Our target is an Asp23/Gls24 family envelope stress response protein from Microbacterium, possibly just one domain of it: MDAASLPGTVTIAARAYQRIAQAVLAEELRVPPREVRARVRDERGALGLELESGIPDDDASVAIRATDARARTAERTAELTGARVANARLRITHLVSTPHRRLS

Our starting binder is a nanobody: QVQLVESGGGLVQTGGSLRLSCAASGRTIKGYDMGWFRQAPGKEREFVSSIGYDGLIEFYANSVKGRFTISRDNAKNTVYLQMNSLKAEDTAVYYCAALEDTLGPPINPNNYDYWGQGTQVTVSS

Co-folded model of the target and the binder:
């Protein structure tokens, strides 16, 4: 039984869960971890994720990428923590500028 | 058919706050992506913020990052835009819009099916 499944007892694990969610979302959105904030709430014994990030400004697919990243982050965080994730909310706060890629 | 009515606009000084409301009628906004757009005189309507039909994803234009917050209350059939730290460049008519959940990117105004009449926000120094 993981710590997140016990009502009222999940405060010690919260920072670890937040770092995991932060790292996963950063991978899914392909942004540096410093662009991501993650907060964890107790949702009746499961995790509620509150996520904030920029997203790369590289095309019109940004809404699709955000949708997929939110879902995969919830799934992977549950796998990595052993906790059930009841919901995840994602705020895309800005577009992250990326340097032009150069092929040599 | 969905009818959208914005309210809460007005005159405010730089650094002030306003909360806009968009009340919907005719049908529930459940199932619609909801957005806020704005238009200053002589400019094209520009995206401000949107919130997904299930409330799970919010988008914000770079120009409002960290200052504006969108929210929805499906039980009240209403969408809100909390606007903090207002600047002169925020002066515009603000429009609420609804997009059926299977249609195009939420930042493109041409994808929205229903529009409100707008509410004026004026930020003075």
């Amino acid at each position: 039984m993981d710590a997140a499944s016990l009502p009222g007892t999940v405060t010690i694990a919260a920072r670890a869960y937040q770092r995991i969610a932060q790292a996963v979302l950063a991978e899914e959105l392909r942004v540096p971890p410093r662009e991501v904030r993650a907060r964890v709430r107790d949702e009746r014994g499961a995790l509620g994720l509150e996520l904030e990030s920029g997203i790369p400004d590289d095309d019109a697919s940004v809404a699709i990428r955000a949708t997929d990243a939110r879902a995969r982050t919830a799934e992977r965080t549950a796998e990595l923590t052993g906790a059930r994730v009841a919901n995840a909310r994602l705020r895309i706060t800005h577009l992250v500028s990326t340097p032009h890629r150069r092929l040599s | 058919q969905v009818q959208l009515v914005e309210s809460g606009g007005g005159l405010v000084q730089t650094g002030g706050s306003l909360r806009l409301s968009c009340a919907a009628s005719g049908r529930t906004i459940k199932g619609y992506d909801m957005g806020w757009f704005r238009q200053a005189p002589g400019k094209e309507r520009e995206f401000v913020s949107s919130i997904g039909y299930d409330g799970l994803i919010e988008f914000y234009a770079n120009s409002v990052k960290g200052r504006f917050t969108i929210s929805r209350d499906n039980a009240k059939n209403t969408v809100y835009l909390q606007m903090n730290s207002l600047k002169a460049e925020d002066t515009a008519v603000y429009y609420c819009a609804a997009l059926e959940d299977t249609l195009g990117p939420p930042i493109n105004p041409n994808n929205y099916d229903y529009w409100g009449q707008g509410t004026q926000v004026t930020v003075s120094s």

We number residues sequentially along each chain. Every structure and binding effect here is computed, not measured.

The site combines a helical face, running from target Val62 to Arg70, with a strand from Ala88 to Ile92 and the neighbouring loops. Binder Leu56, Glu58 and Tyr60, in and just after CDR2, form backbone hydrogen bonds along that strand. Binder Ile57 and Phe59 lie against the helix, as does Pro106 from CDR3. At each step we modify the running best and compare the result with it.

## Step 1: L56V

Here L56V is predicted to lower binding sharply. Binder Leu56 rests against target Arg70 and shares a backbone hydrogen bond with target Leu90. Valine is one carbon shorter and may cover the arginine's hydrocarbon stem less well. That is only an inference, since the variant cannot be placed reliably on the target.

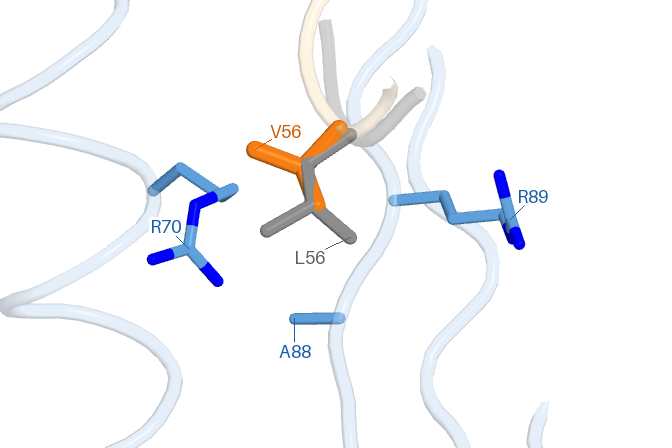
L56V near target Arg70, Ala88 and Arg89, with the old side chain gray, the new one orange and the target's residues blue. Dashes in these pictures mark polar contacts in a single prediction; only those that persist from model to model count as bonds in the text.

## Step 2: L56P

With L56P, predicted binding weakens greatly, and no dependable complex emerges. Proline lacks an amide hydrogen and restricts the backbone, so it plausibly disturbs the pairing with target Leu90 while offering less reach toward Arg70. We keep leucine.

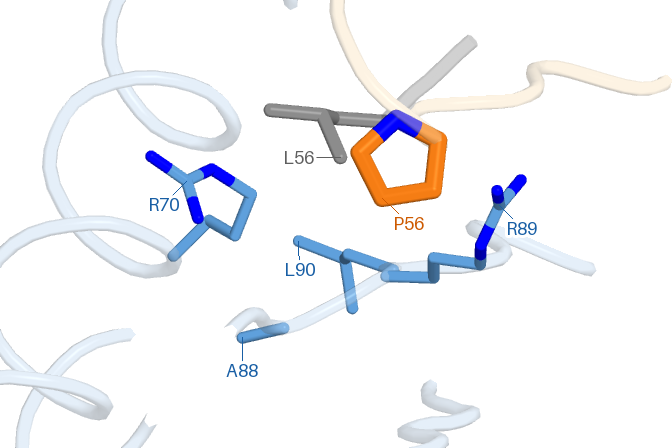
L56P laid onto the earlier pose, with target Arg70, Ala88, Arg89 and Leu90.

## Step 3: K30S/P105I

Introducing K30S/P105I increases the binder's predicted affinity. Position 30, in CDR1, has no lasting contact with the target before or after. In CDR3, Pro105 grazes target Ala60, and isoleucine gives up even that. The contacts do not explain the gain, and we cannot credit either substitution alone. Both join the running best.

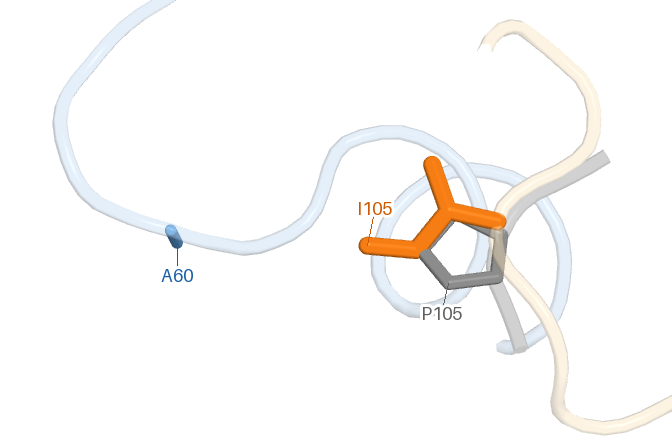
P105I beside target Ala60.

## Step 4: G104A

Where G104A is made, predicted affinity falls steeply. Gly104 has no steady partner, while alanine brushes target Ala63. Binder Ile105 now meets target Ala60, but binder Phe59 and Tyr60 lose touch with target Ala63 and Thr93, respectively. These small shifts hardly explain the drop; perhaps this version of the loop needs glycine's flexibility. Glycine stays.

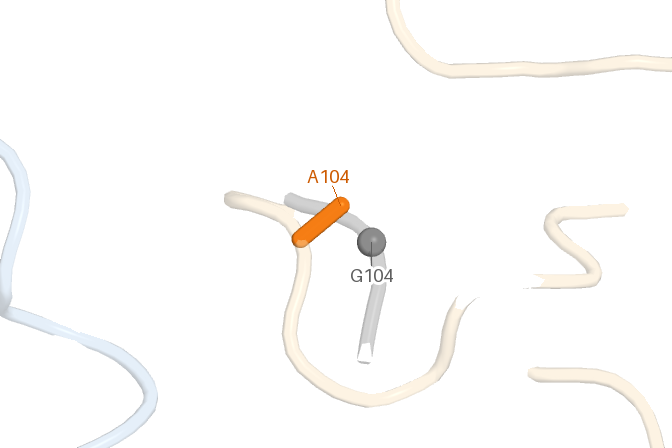
G104A, with no target residue close enough to be drawn.

## Step 5: E58D/P106M

Variant E58D/P106M has far lower predicted affinity than the running best, and its position on the target is uncertain. Binder Glu58 pairs its backbone with target Leu90 and Ile92 and forms a salt bridge with Arg91. Aspartate keeps the charge but may fall short of the arginine. Methionine, meanwhile, replaces a rigid proline that sits on target Ala63. Either change could be responsible.

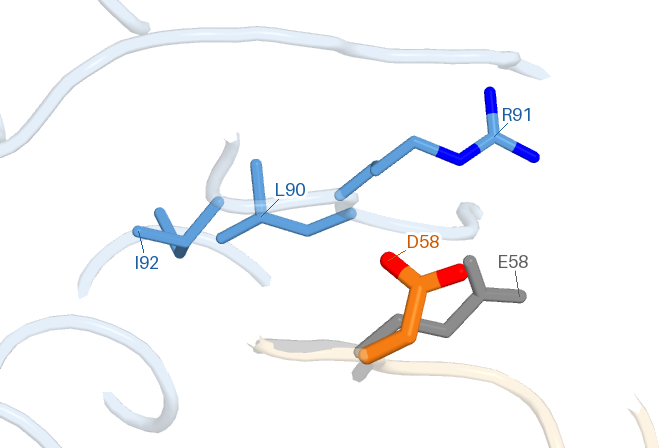
E58D laid onto the earlier pose, with target Leu90, Arg91 and Ile92.

## Step 6: G55A/L56Y/E58D

Here G55A/L56Y/E58D lowers computed binding by a wide margin, leaving no trustworthy arrangement to inspect. The backbone of binder Gly55 hydrogen-bonds to target Arg89, and alanine may restrict the turn that allows this. Tyrosine also brings a bulky ring to the contact with target Arg70, and the acid facing Arg91 is shortened again.

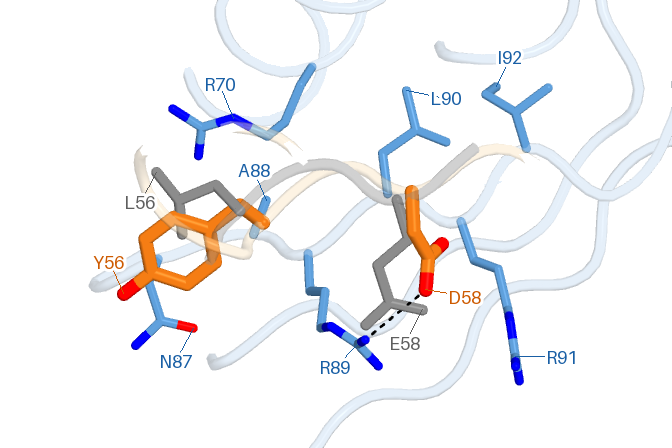
E58D and L56Y with target Arg70 and the stretch from Asn87 to Ile92.

## Step 7: G55T/E58D

With G55T/E58D, modelled binding weakens severely, and again the docking is unresolved. Branched threonine may suit the turn beside target Arg89 poorly. Every variant carrying Asp58 has fared badly, which suggests that glutamate's length matters, although we never see that substitution alone.

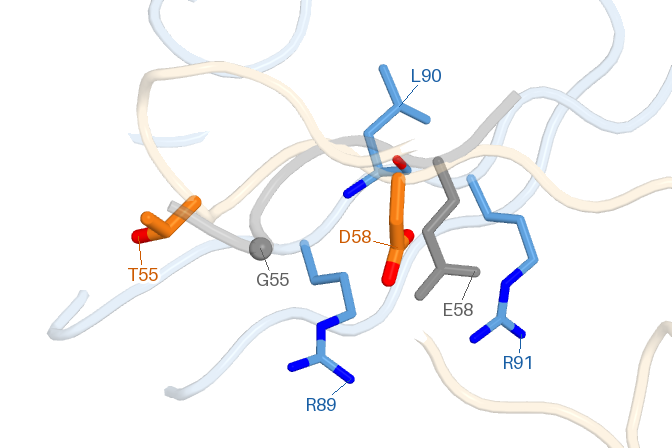
E58D and G55T with target Arg89, Leu90 and Arg91.

## Step 8: L56K/I57L/F59W

Introducing L56K/I57L/F59W greatly decreases predicted affinity, with no reliable complex. Lysine brings a positive charge toward target Arg70. Leucine reshapes the side chain lying on target Ala66 and Thr67. Tryptophan enlarges a ring that already fits among target Val62, Ala63, Ala66 and Ile92. Repulsion and crowding are both plausible, but we cannot separate them.

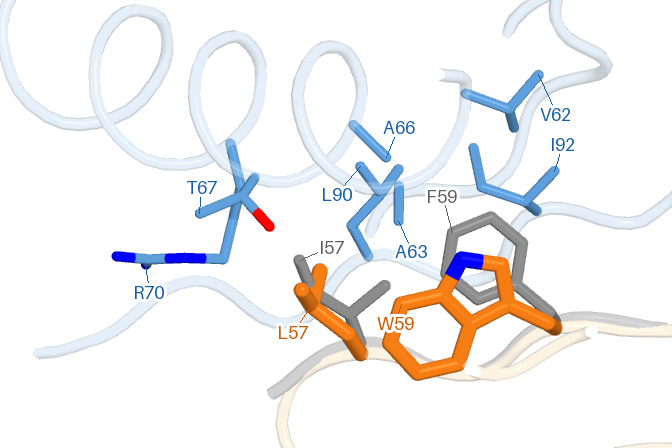
F59W and I57L laid onto the earlier pose, with target residues including Val62, Ala63, Ala66, Thr67 and Ile92.

## Step 9: D54Y/L56D/I57N

Where D54Y/L56D/I57N is made, expected affinity drops a long way, and the binder finds no convincing placement. Binder Asp54 has no steady contact to lose, but Leu56 and Ile57 supply nonpolar surface against the target helix. Making both polar probably sacrifices that packing, and an acid near target Arg70 does not rescue the variant. The running best is still the one from step 3.

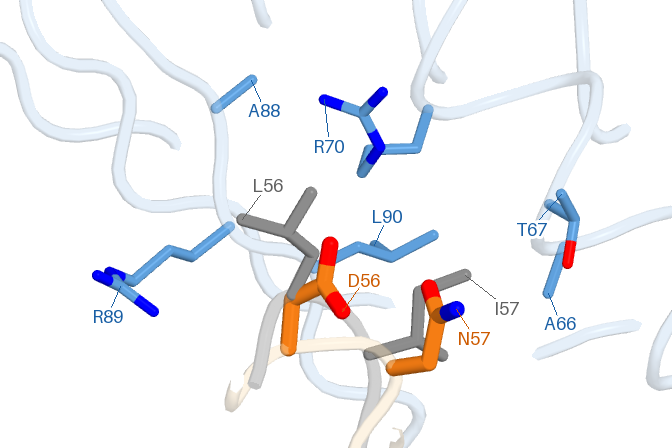
I57N and L56D laid onto the earlier pose, with target residues including Ala66, Thr67 and Arg70.

## Step 10: I105D

Variant I105D has far higher predicted affinity than the running best. Isoleucine makes no steady contact here, whereas aspartate lightly touches target Ser61 and Val62, at the start of the helix. A helix's amino end has free amide groups and a partial positive charge, so an acid may suit it, though no specific hydrogen bond appears. Binder Phe59 loses its contact with target Ala63, evidently an affordable loss. We carry Asp105 forward.

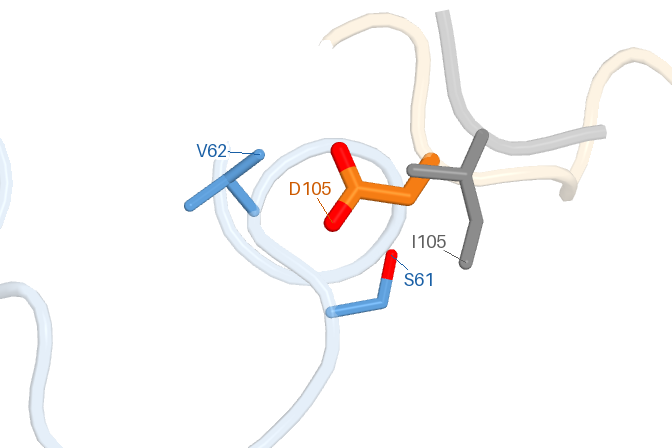
I105D beside target Ser61 and Val62.

## Step 11: I57V/L103D/G104A

Here I57V/L103D/G104A raises predicted binding. Valine keeps isoleucine's contacts with target Ala66 and Arg70 but releases Thr67. Binder Leu103 only skims the target, whereas Asp103 makes a backbone hydrogen bond to target Ser61 and settles against Ile64, placing another acid near the helix's start. Binder Phe59 regains target Ala63, while binder Asn62 loses its hydrogen bond to target Leu95.

Binder Ala104 brushes target Ser61 and Ala63. It was costly in step 4, so either its new neighbours accommodate it or the other changes outweigh it. All three substitutions are kept, with the credit undivided.

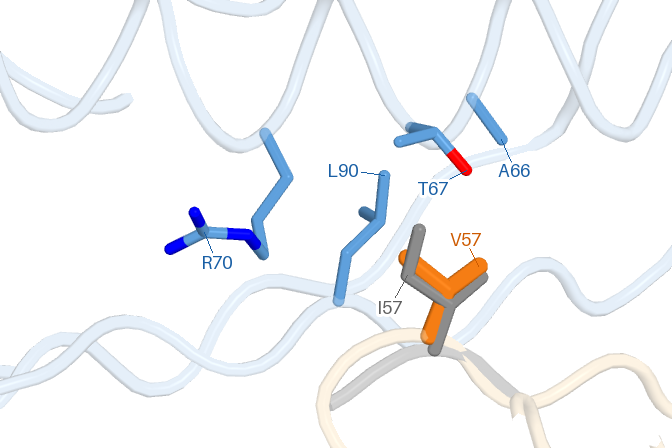
I57V with target Ala66, Thr67, Arg70 and Leu90.

## Step 12: V57Y/D103W

With V57Y/D103W, predicted binding becomes much weaker, and no clear binding mode remains. Tyrosine may be too large for valine's place against target Ala66 and Arg70. Tryptophan replaces a small acid beside target Ser61 and Ile64 with a broad ring. Crowding at either spot could account for the result.

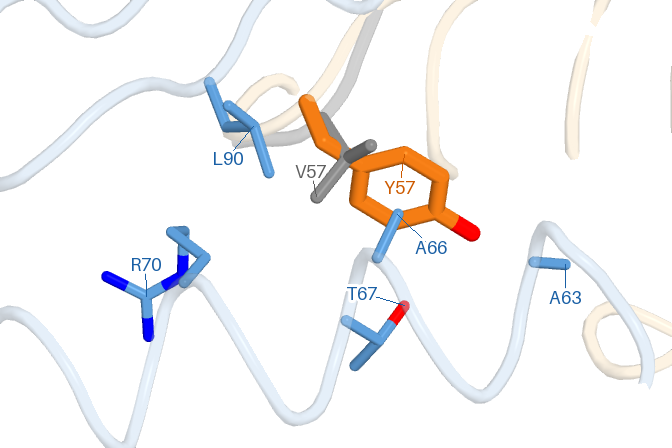
V57Y laid onto the earlier pose, with target residues including Ala66, Thr67 and Arg70.

## Step 13: G52S

Introducing G52S leaves predicted affinity essentially unchanged. Neither glycine nor serine engages the target steadily, so there seems to be room for a small side chain but little to gain. Binder Phe59 again lets go of target Ala63. We keep glycine.

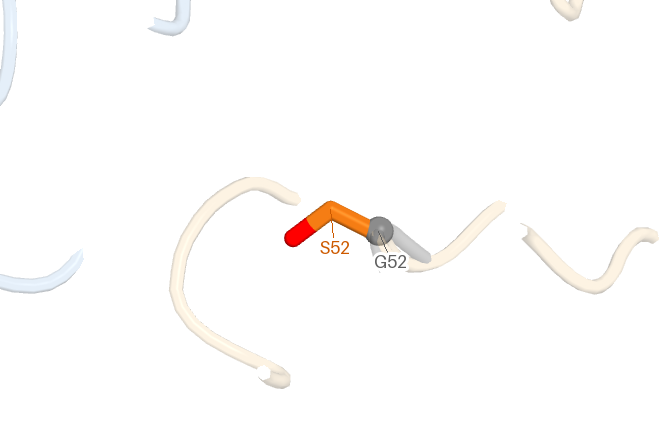
G52S, with no target residue near enough to show.

## Step 14: L56I/D103N/I107Y

Where L56I/D103N/I107Y is made, computed affinity is roughly preserved. Ile56 retains leucine's contacts with target Arg70 and Leu90. Isoleucine branches next to the backbone just as valine does, so size seems a likelier explanation for step 1 than branching, although the surrounding sequence now differs.

Asn103 keeps the contacts with target Ser61 and Ile64, so these need no charge. Tyr107 leans on target Val62 and Leu95, where isoleucine only grazes Leu95. However, binder Val57 loses target Ala66 and Arg70, and Phe59 loses Ala63. Gains and losses may cancel, and the running best stands.

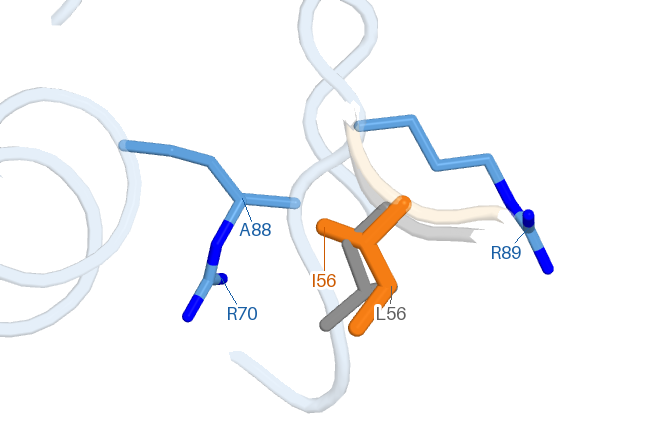
L56I with target Arg70, Ala88 and Arg89.

## Step 15: Y32L/D33T

Variant Y32L/D33T about matches the running best in predicted affinity. It removes an aromatic ring and a charge from CDR1, but neither position holds a contact with the target before or after, which fits the neutral result. We keep neither substitution.

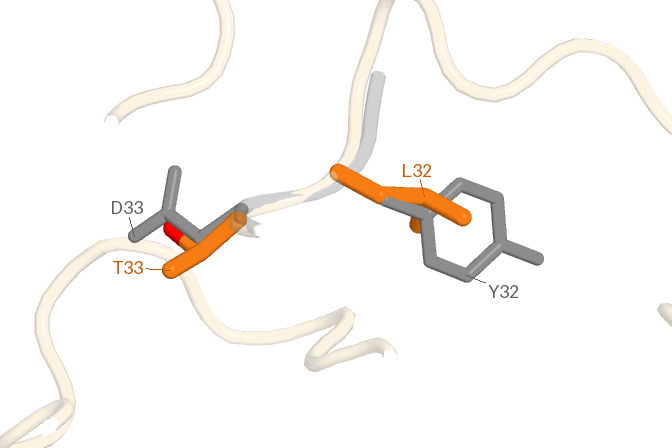
Y32L and D33T, with no target residue within drawing range.

## Step 16: A104G/D105P

Here A104G/D105P keeps predicted binding about steady. The restored glycine and proline skim target Ala63 and Thr67, away from Ser61. Binder Asp103 loses its hydrogen bond to target Ser61, and Val57 loses Ala66. In exchange, binder Asn62 bonds to the backbone of target Leu95, Lys65 meets target His94, and Ile107 meets target Val62. CDR3 apparently has another workable arrangement, so Asp105 is not indispensable in this setting. The variant is not adopted.

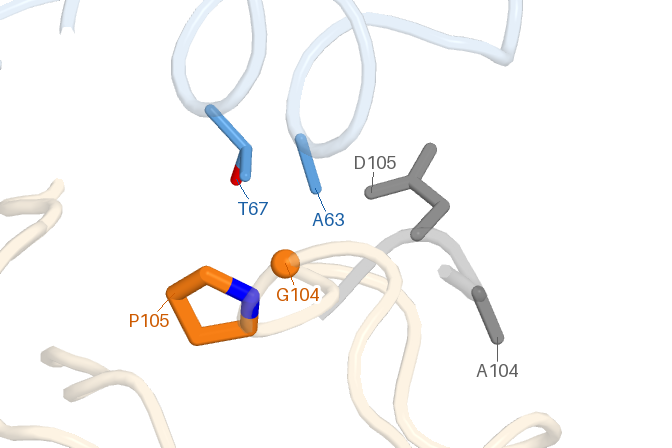
A104G and D105P with target Ala63 and Thr67, the old binder laid onto the new pose.

## What this target wants

The best design comes from step 11 and carries K30S/I57V/L103D/G104A/P105D relative to the start. It is predicted to bind far better, with a confidently modelled interface.

Its sequence is: QVQLVESGGGLVQTGGSLRLSCAASGRTISGYDMGWFRQAPGKEREFVSSIGYDGLVEFYANSVKGRFTISRDNAKNTVYLQMNSLKAEDTAVYYCAALEDTDADPINPNNYDYWGQGTQVTVSS

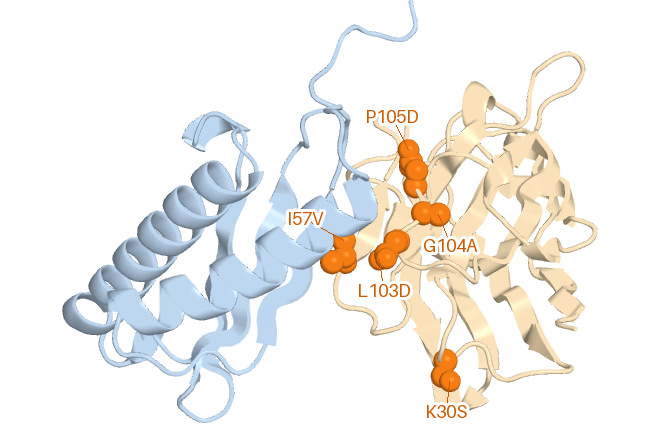
The final complex, with the target pale blue, the binder pale orange and side chains that differ from the start as orange spheres.

The predictions favor preserving the backbone pairing of binder positions 56, 58 and 60 with target Leu90 and Ile92. Around it, they favor leucine or isoleucine at 56 against target Arg70, and valine or isoleucine at 57 against the helix. Glu58 and Tyr60 engage target Arg91, and Phe59 fills the nonpolar patch between helix and strand. Just beyond, framework Asn62 and Lys65 rest on target His94 and Thr93.

CDR3 is more adaptable. There the predictions favor small polar residues near target Ser61: aspartate or asparagine at binder position 103, and aspartate over isoleucine at 105. Alanine at 104 should be judged together with its neighbours.

They disfavor valine or proline at binder position 56. Less certainly, because these changes come only in combinations, they disfavor replacing Gly55 or Pro106, shortening Glu58, putting charged or polar residues at 56 and 57, and adding larger rings at 56, 57, 59 or 103.